# Mutating a minibinder against GDP-mannose pyrophosphatase

The target was a bacterial GDP-mannose pyrophosphatase.

Target sequence: MKSDAFGVRASRSVYRGRILDVHEDTVRLPNGSEDVLEIVRHRGAAAVLPLYGPEDCQAGTGPDVVLLRQYRYAAGGTLWEAPAGKLDEGEAPESCAARELEEEAGIKASRLIPVTTLLTTPGFSDERVHLFLATGLQEGRQALEEHEVIECHRMPLAKAVALVLSGDIVDGKTVSLVLMAAIAPAVWGG

Starting binder sequence: MRKYRPLTPRQRELLRDIYVAQMAYLKAEGASEDYLEWYYNGAVSALEDFGYDEEELERFRRRVYR

A model of the two together, with the target as the first chain:
Amino acid sequence: MKSDAFGVRASRSVYRGRILDVHEDTVRLPNGSEDVLEIVRHRGAAAVLPLYGPEDCQAGTGPDVVLLRQYRYAAGGTLWEAPAGKLDEGEAPESCAARELEEEAGIKASRLIPVTTLLTTPGFSDERVHLFLATGLQEGRQALEEHEVIECHRMPLAKAVALVLSGDIVDGKTVSLVLMAAIAPAVWGG
Amino acid sequence: MRKYRPLTPRQRELLRDIYVAQMAYLKAEGASEDYLEWYYNGAVSALEDFGYDEEELERFRRRVYR
Repeated sequence: MKSDAFGVRASRSVYRGRILDVHEDTVRLPNGSEDVLEIVRHRGAAAVLPLYGPEDCQAGTGPDVVLLRQYRYAAGGTLWEAPAGKLDEGEAPESCAARELEEEAGIKASRLIPVTTLLTTPGFSDERVHLFLATGLQEGRQALEEHEVIECHRMPLAKAVALVLSGDIVDGKTVSLVLMAAIAPAVWGG
Repeated sequence: MRKYRPLTPRQRELLRDIYVAQMAYLKAEGASEDYLEWYYNGAVSALEDFGYDEEELERFRRRVYR
């Protein structure tokens, strides 16, 4: 029996800004009690890790990934991030991943491989980030928005893994994508 | 030659174990020796940036590539 027997009894919009959409939901919990929960609604996003495999690399160089250095005020500085962005109205997650990859990194991919859907902060938000690996990479056209402060960096996958282990990569979707690429190379390499 | 802060001994062990598992998986799936060498060499090249010396790289090779 899923949340249909328990769940939302009422929902009240508390704040709606340019970015945040905050509600108070009155919820009947599985133990039968009721509570008022603060929930940040989110329309969803896609994130994509571009991978250069053997067909894209010189012999003996190993796989490379592309990560961004992106400024995040809320994090207190610049982070390593996989290309990512919010879904547009009616947009499929794969289309979003391809669009954001090109806009942010200037890369087109002939193959997008779904990995999983990540819940980023389920304690107070319904945000879902659809995770993809991208292969068959070709040059595309970067189109950054004025407020985006982004640098693209191509690096060996092993280096990205080491940066996760050292704590230099801390963004959740990016940690997830780098480690998934590392532990399941057959998924993207063939 | 960009360098990063050296990995701690525990972090180096975890990275090694990840690559041991990756190589075993690729072998079990029938990956060619050329592909395995390509995959491994990328790792070795990257680790020099994290302070691995020649002895440490050779230990990594012995554990990971065989």

All structures and effects on binding were computed from models of the complex, and none was measured.

## Round 1: Q11K/A43Y

My guess from the predictions was that Q11K/A43Y left binding about unchanged. In the binder's first helix, Lys11 did what Gln11 had done, resting against target Leu165 and hydrogen bonding to its backbone. In the second helix, Tyr43 only grazed target Ala158, as the alanine had. The starting design remained the running best.

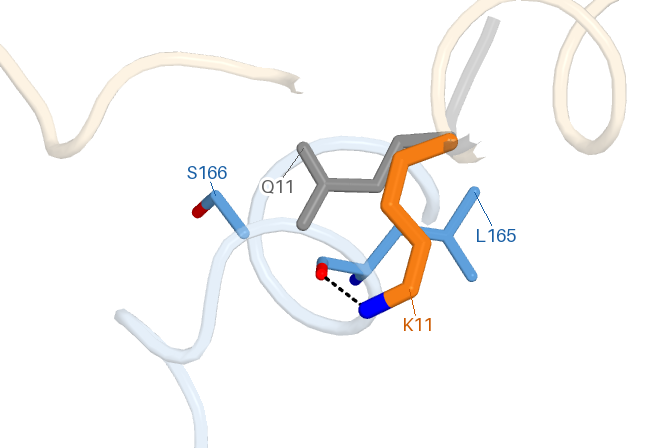
Q11K beside target Leu165 and Ser166, with the old side chain in gray, the new one in orange and the target residues in blue. Each close-up shows one of several predicted models, with close polar atoms joined by dashes; a bond that most other predictions lack is treated as absent in the text.

## Round 2: Q11K/Y35K/G42S

The bottom line on Q11K/Y35K/G42S was greatly improved predicted binding. In the second helix, binder Gly42 had only skimmed the target, whereas Ser42 hydrogen bonded to the backbone of target Gly62 and lay against Pro156. Binder Lys35 traded the tyrosine's packing against target Pro54 for light contact with Pro54, Gly189 and Gly190. Binder Lys11 kept the glutamine's contacts, and the backbone of binder Arg5 gained a hydrogen bond to target Asp168.

A small hydroxyl reaching a loop backbone plausibly helped, but no mutation was tested alone. All three were carried forward.

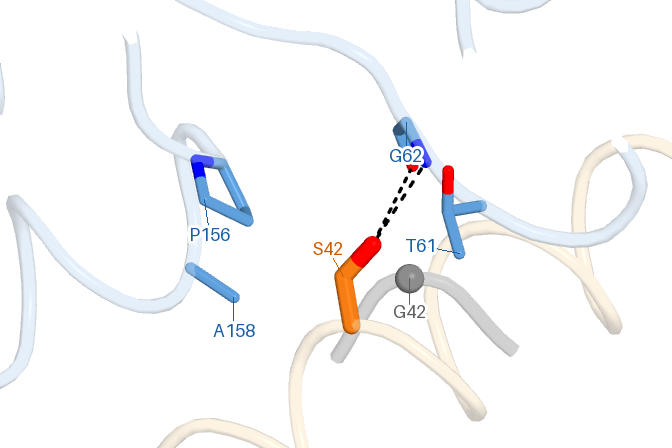
G42S with target Thr61, Gly62, Pro156 and Ala158.

## Round 3: Y4W/Y19L/E37Q

Here Y4W/Y19L/E37Q lowered predicted binding sharply, and the binder could no longer be placed reliably on the target. Tyr4, in the binder's opening loop, had hydrogen bonded to target Lys159 and touched Leu163 and Asp168. Binder Tyr19, in the first helix, had hydrogen bonded to the backbone of target Ala158, while binder Glu37 had hardly reached target Gly60.

Leucine has no hydroxyl to keep the bond to Ala158, which made Y19L a suspect, though the other mutations could not be cleared. The set was dropped.

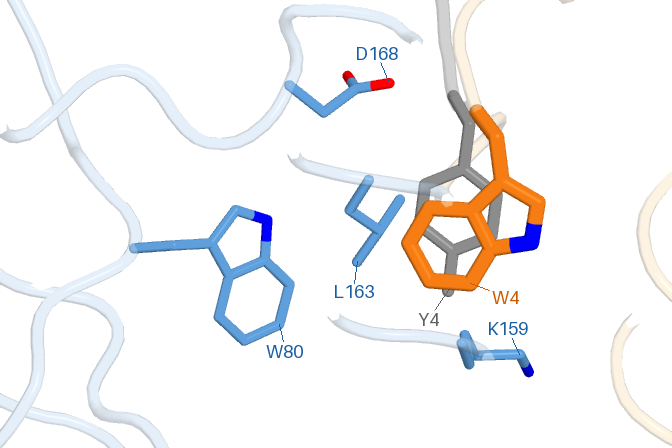
Y4W with target Trp80, Lys159, Leu163 and Asp168.

## Round 4: E48R

Against the running best, E48R likely won on predicted binding. Neither glutamate nor arginine at this second-helix position kept contact with the target. Elsewhere, binder Tyr39 gained contact with target Gly190 and lost it with Ala158, which binder Ala46 now touched, and binder Leu26 left target Trp188.

The charge reversal may have acted at a distance or adjusted how the helix sat, but the contacts gave no direct explanation. E48R was kept.

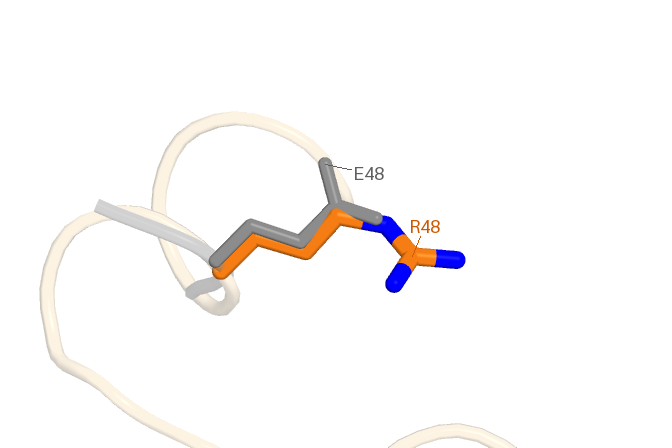
E48R, with no target residue near enough to be drawn.

## Round 5: L15W/Y19W/W38F

My reading of the models was that L15W/Y19W/W38F weakened binding severely. No trustworthy arrangement of the complex emerged, leaving only the old contacts to interpret. Binder Leu15 had sat against target Ala162 and Leu165, binder Tyr19 had bonded to target Ala158, and binder Trp38 had covered target loop residues Pro54, Gly60 and Thr61.

The new tryptophans may have crowded the target helix, while the smaller phenylalanine may have covered less of the loop. These effects could not be separated, and none of the mutations was kept.

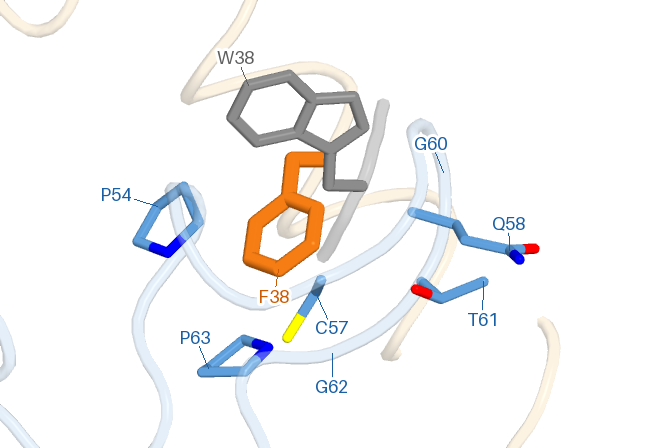
W38F with target Pro54, Cys57, Gln58, Gly60, Thr61, Gly62 and Pro63.

## Round 6: R16I/A43Y

For R16I/A43Y, the bottom line was improved binding in the model. Binder Tyr43 now settled against target Ala158, which the alanine had scarcely reached. Binder position 16 had no lasting target contact as either arginine or isoleucine. Binder Ser42 lost its hydrogen bond to target Gly62, so that bond was apparently dispensable.

A ring covering an alanine methyl group is reasonable hydrophobic packing. However, A43Y had brought no gain in round 1, so either its value depended on the other mutations or Ile16 helped indirectly. Both were carried forward.

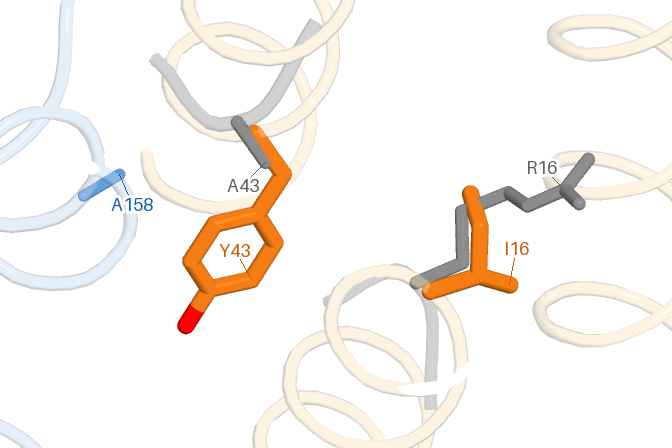
A43Y and R16I, with target Ala158.

## Round 7: L15I/Y25L

Here L15I/Y25L lowered computed binding. Binder Ile15 still met target Ala162 and Leu165, as the leucine had. Farther along the first helix, Tyr25 had rested on target Pro185, but Leu25 only brushed Pro185 and Ile183.

Aromatic rings often stack well on proline, so losing the ring seemed the likelier cause, although the β-branched isoleucine may also have suited the helix less well. The pair was discarded.

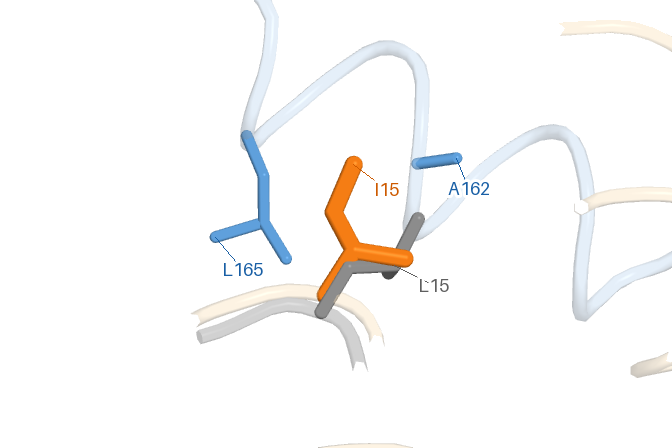
L15I with target Ala162 and Leu165.

## Round 8: K11W/L14V

Against the running best, K11W/L14V was predicted to lose heavily on binding. Both binder positions faced target Leu165. Trp11 still touched it but lacked the lysine's hydrogen bond to its backbone, and Val14 lost the contact that Leu14 had made.

I inferred that this part of the target helix favored a flexible hydrogen-bond donor alongside a hydrophobic side chain long enough to reach it. The share of each mutation was unknown, and neither was kept.

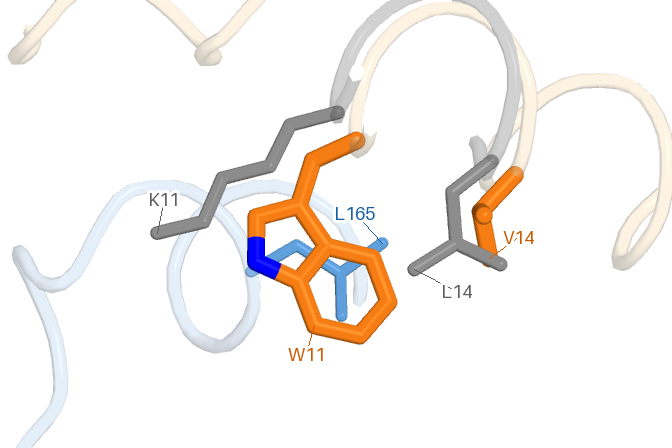
K11W and L14V with target Leu165.

## Round 9: L15I/Y39P/F50I

My guess from the models was that L15I/Y39P/F50I weakened binding greatly, and the binder's placement became uncertain. Binder Tyr39 had contacted target Pro63 and Gly190, binder Phe50 had lain across target Ala162, Leu163 and Ser166, and binder Leu15 had met target Ala162 and Leu165.

Proline lacks the backbone NH that a helix needs, so Pro39 may have distorted the second helix as well as removing a ring. The isoleucines could have added to the loss. The running best stayed as it was.

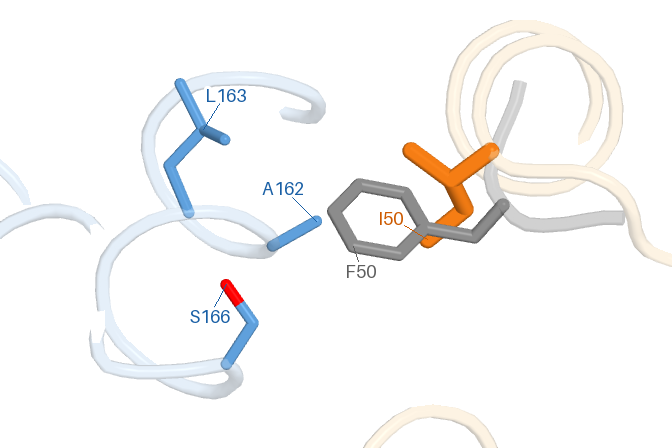
F50I with target Ala162, Leu163 and Ser166.

## Round 10: K35V/L36F

The bottom line on K35V/L36F was much poorer predicted binding. In the running best, binder Lys35 hydrogen bonded to the backbone of target Gly190, whereas Val35 made no stable contact. Binder position 36 stayed off the target before and after.

Gly190 ends the modelled target chain, where a long, positively charged side chain could suit the terminal oxygens. Valine offers neither reach nor a donor, though an indirect cost from Phe36 remained possible. Both mutations were dropped.

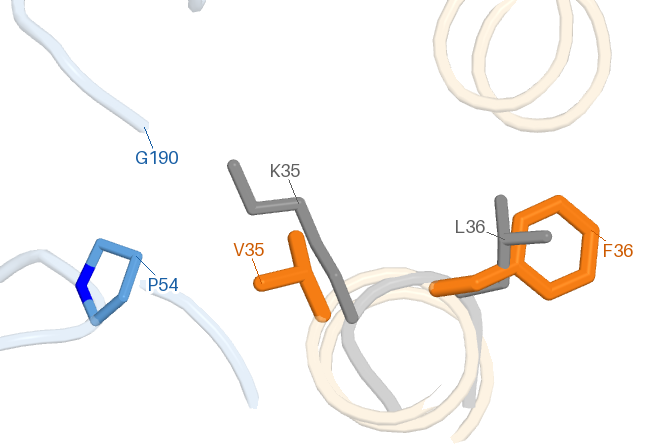
K35V and L36F with target Pro54 and Gly190.

## Round 11: L7F

Here L7F kept modelled binding roughly steady. In the binder's opening loop, Phe7 retained the leucine's contacts with target Leu165 and Ser166 and also reached Ala162. Meanwhile, binder Asp49 lost its salt bridge to target Lys159, and binder Phe50 lost contact with target Ser166. The gain and the losses may have cancelled, and Leu7 stayed.

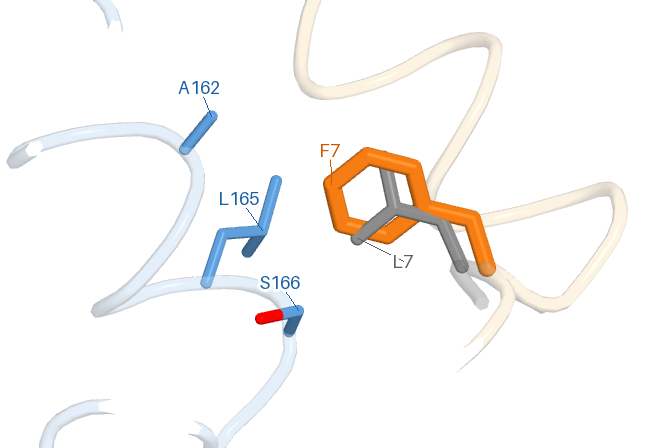
L7F with target Ala162, Leu165 and Ser166.

## Round 12: Y4K

Against the running best, Y4K likely tied on predicted binding. Binder Tyr4 had leaned on target Lys159 and Leu163, while Lys4 touched only Leu163. Because removing the ring had no clear cost, it seemed to contribute little at this loop position. The mutation was not adopted.

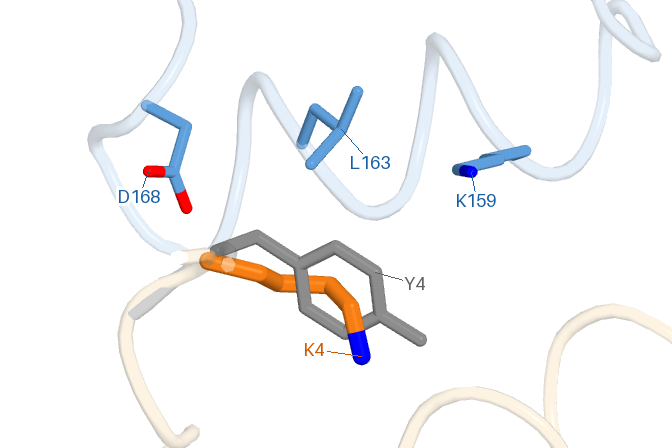
Y4K with target Lys159, Leu163 and Asp168.

## Round 13: D49E

I took the predictions to mean that D49E left binding essentially unchanged. Binder Glu49, in the second helix, preserved the aspartate's salt bridge with target Lys159 and added some packing against it, while binder Phe50 lost touch with target Ser166. Either acidic side chain could apparently reach the flexible lysine. Asp49 was retained.

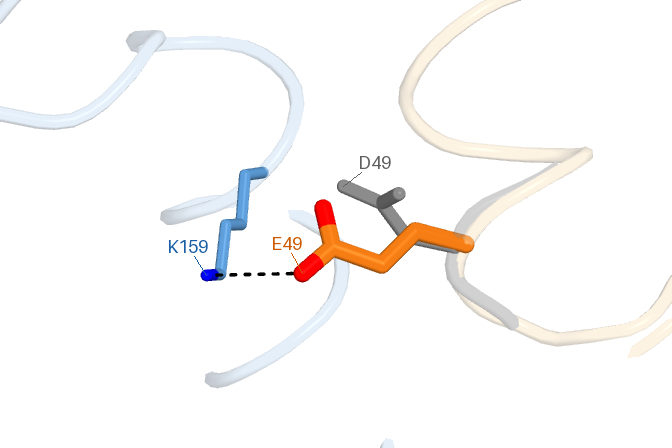
D49E with target Lys159.

## Round 14: Y19Q

Y19Q came down to poorer predicted binding. Binder Tyr19 had both pressed against target Ala158 and hydrogen bonded to its backbone, whereas Gln19 made only glancing contact. Binder Leu14 also came away from target Leu165.

Glutamine can donate a hydrogen bond, so polarity alone seemed insufficient. The tyrosine's rigid ring probably supplied both the reach and the packing surface. This single mutation supported the suspicion from round 3, and Tyr19 stayed.

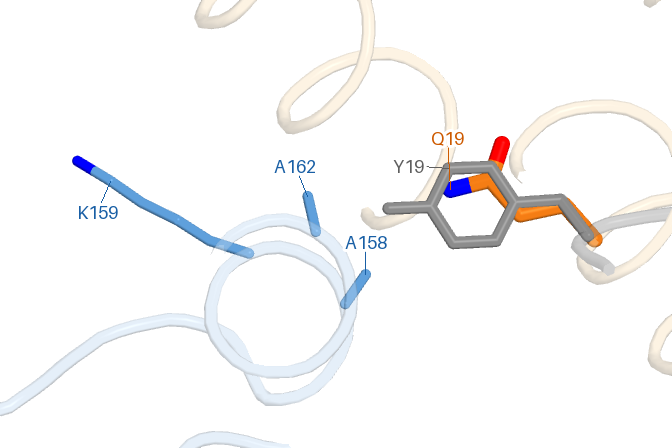
Y19Q with target Ala158, Lys159 and Ala162.

## Round 15: E29G/K35E

Here E29G/K35E lowered expected binding by a large margin. Binder Gly29 lost the glutamate's faint contact with target Ala186. Binder Glu35 lost the lysine's hydrogen bond to target Gly190 and found no other partner.

A carboxylate cannot donate that bond and could be repelled by the chain end, which agreed with round 10 in pointing to Lys35. Glycine may also have loosened the first helix, so the cause was again not isolated. The pair was rejected.

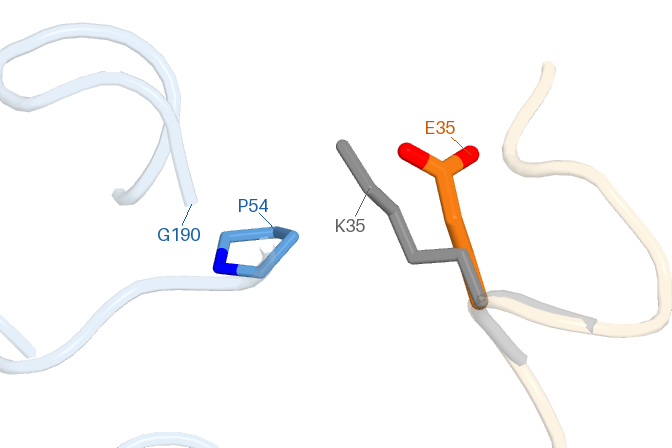
K35E with target Pro54 and Gly190.

## Round 16: Y4A/F50M

Against the running best, Y4A/F50M likely won on computed binding. Binder Ala4 gave up the tyrosine's packing against target Lys159 and Leu163, only skimming Leu163 and Asp168. Binder Met50 kept the phenylalanine's contact with target Ala162 but exchanged Leu163 and Ser166 for Lys159. Binder Arg5 gained packing against target Gly167 and a hydrogen bond to its backbone.

Replacing the bulky rings with a small side chain and a flexible one may have let the opening loop settle closer. Neither mutation could be credited alone, and both were kept.

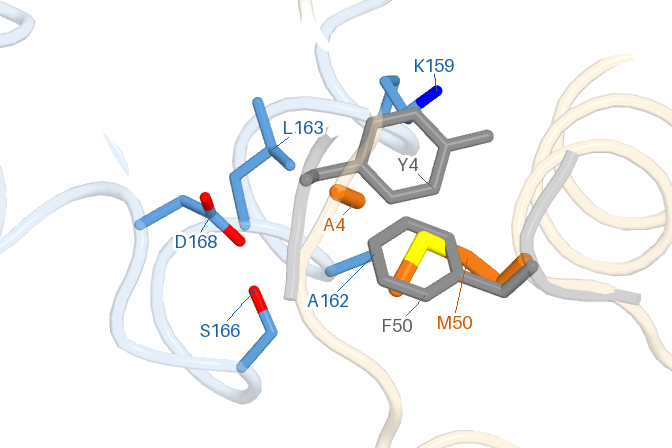
F50M and Y4A with target Lys159, Ala162, Leu163, Ser166 and Asp168.

## The final design: Y4A/Q11K/R16I/Y35K/G42S/A43Y/E48R/F50M

The design from round 16 was the best overall. It was predicted to bind far better than the starting binder, and its interface was modelled with confidence.

Final binder sequence: MRKARPLTPRKRELLIDIYVAQMAYLKAEGASEDKLEWYYNSYVSALRDMGYDEEELERFRRRVYR

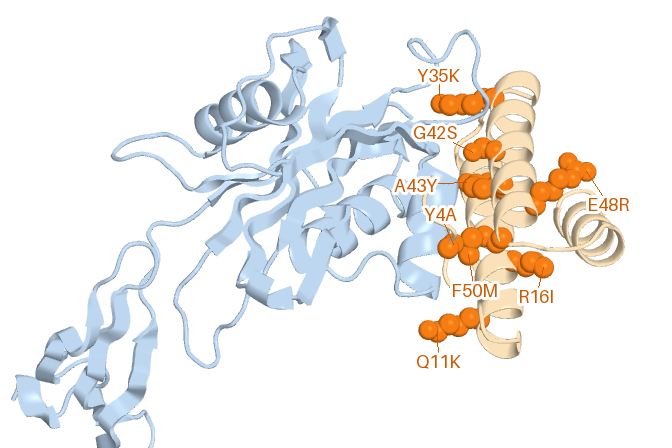
The whole final complex, with the target in pale blue, the binder in pale orange and the side chains that differ from the start as orange spheres.

## What this target wants from a binder

Along the target helix from Ala158 to Ser166, the predictions favored hydrophobic packing combined with hydrogen bonds to the backbone. Binder Leu7, Leu14, Leu15 and Ile18 surrounded target Leu165, with lysine or glutamine at binder position 11 as the donor. Binder Tyr19, Tyr43 and Ala46 covered target Ala158, and Tyr19 had the most direct support. Target Lys159 paired with either acidic residue at binder position 49. Alanine at binder position 4 together with methionine at 50 was preferred to the original aromatics, with binder Arg5 engaging target Gly167 and Asp168.

Around the target's loop from Gly53 to Pro63 and its C-terminal stretch, the favored designs set binder aromatics against target prolines: Trp38 on Pro54 and Pro63, Tyr39 on Pro63, and Tyr25 on Pro185. They also had binder Lys35 reaching target Gly190. Away from the interface, arginine was favored over glutamate at binder position 48, for unclear reasons.

The predictions argued against replacing binder Tyr19. On evidence from combined mutations only, they also disfavored valine or glutamate at 35, a shorter side chain at 14, tryptophan at 11 or 15, smaller replacements for Tyr25 or Trp38, and new proline or glycine residues within the helices.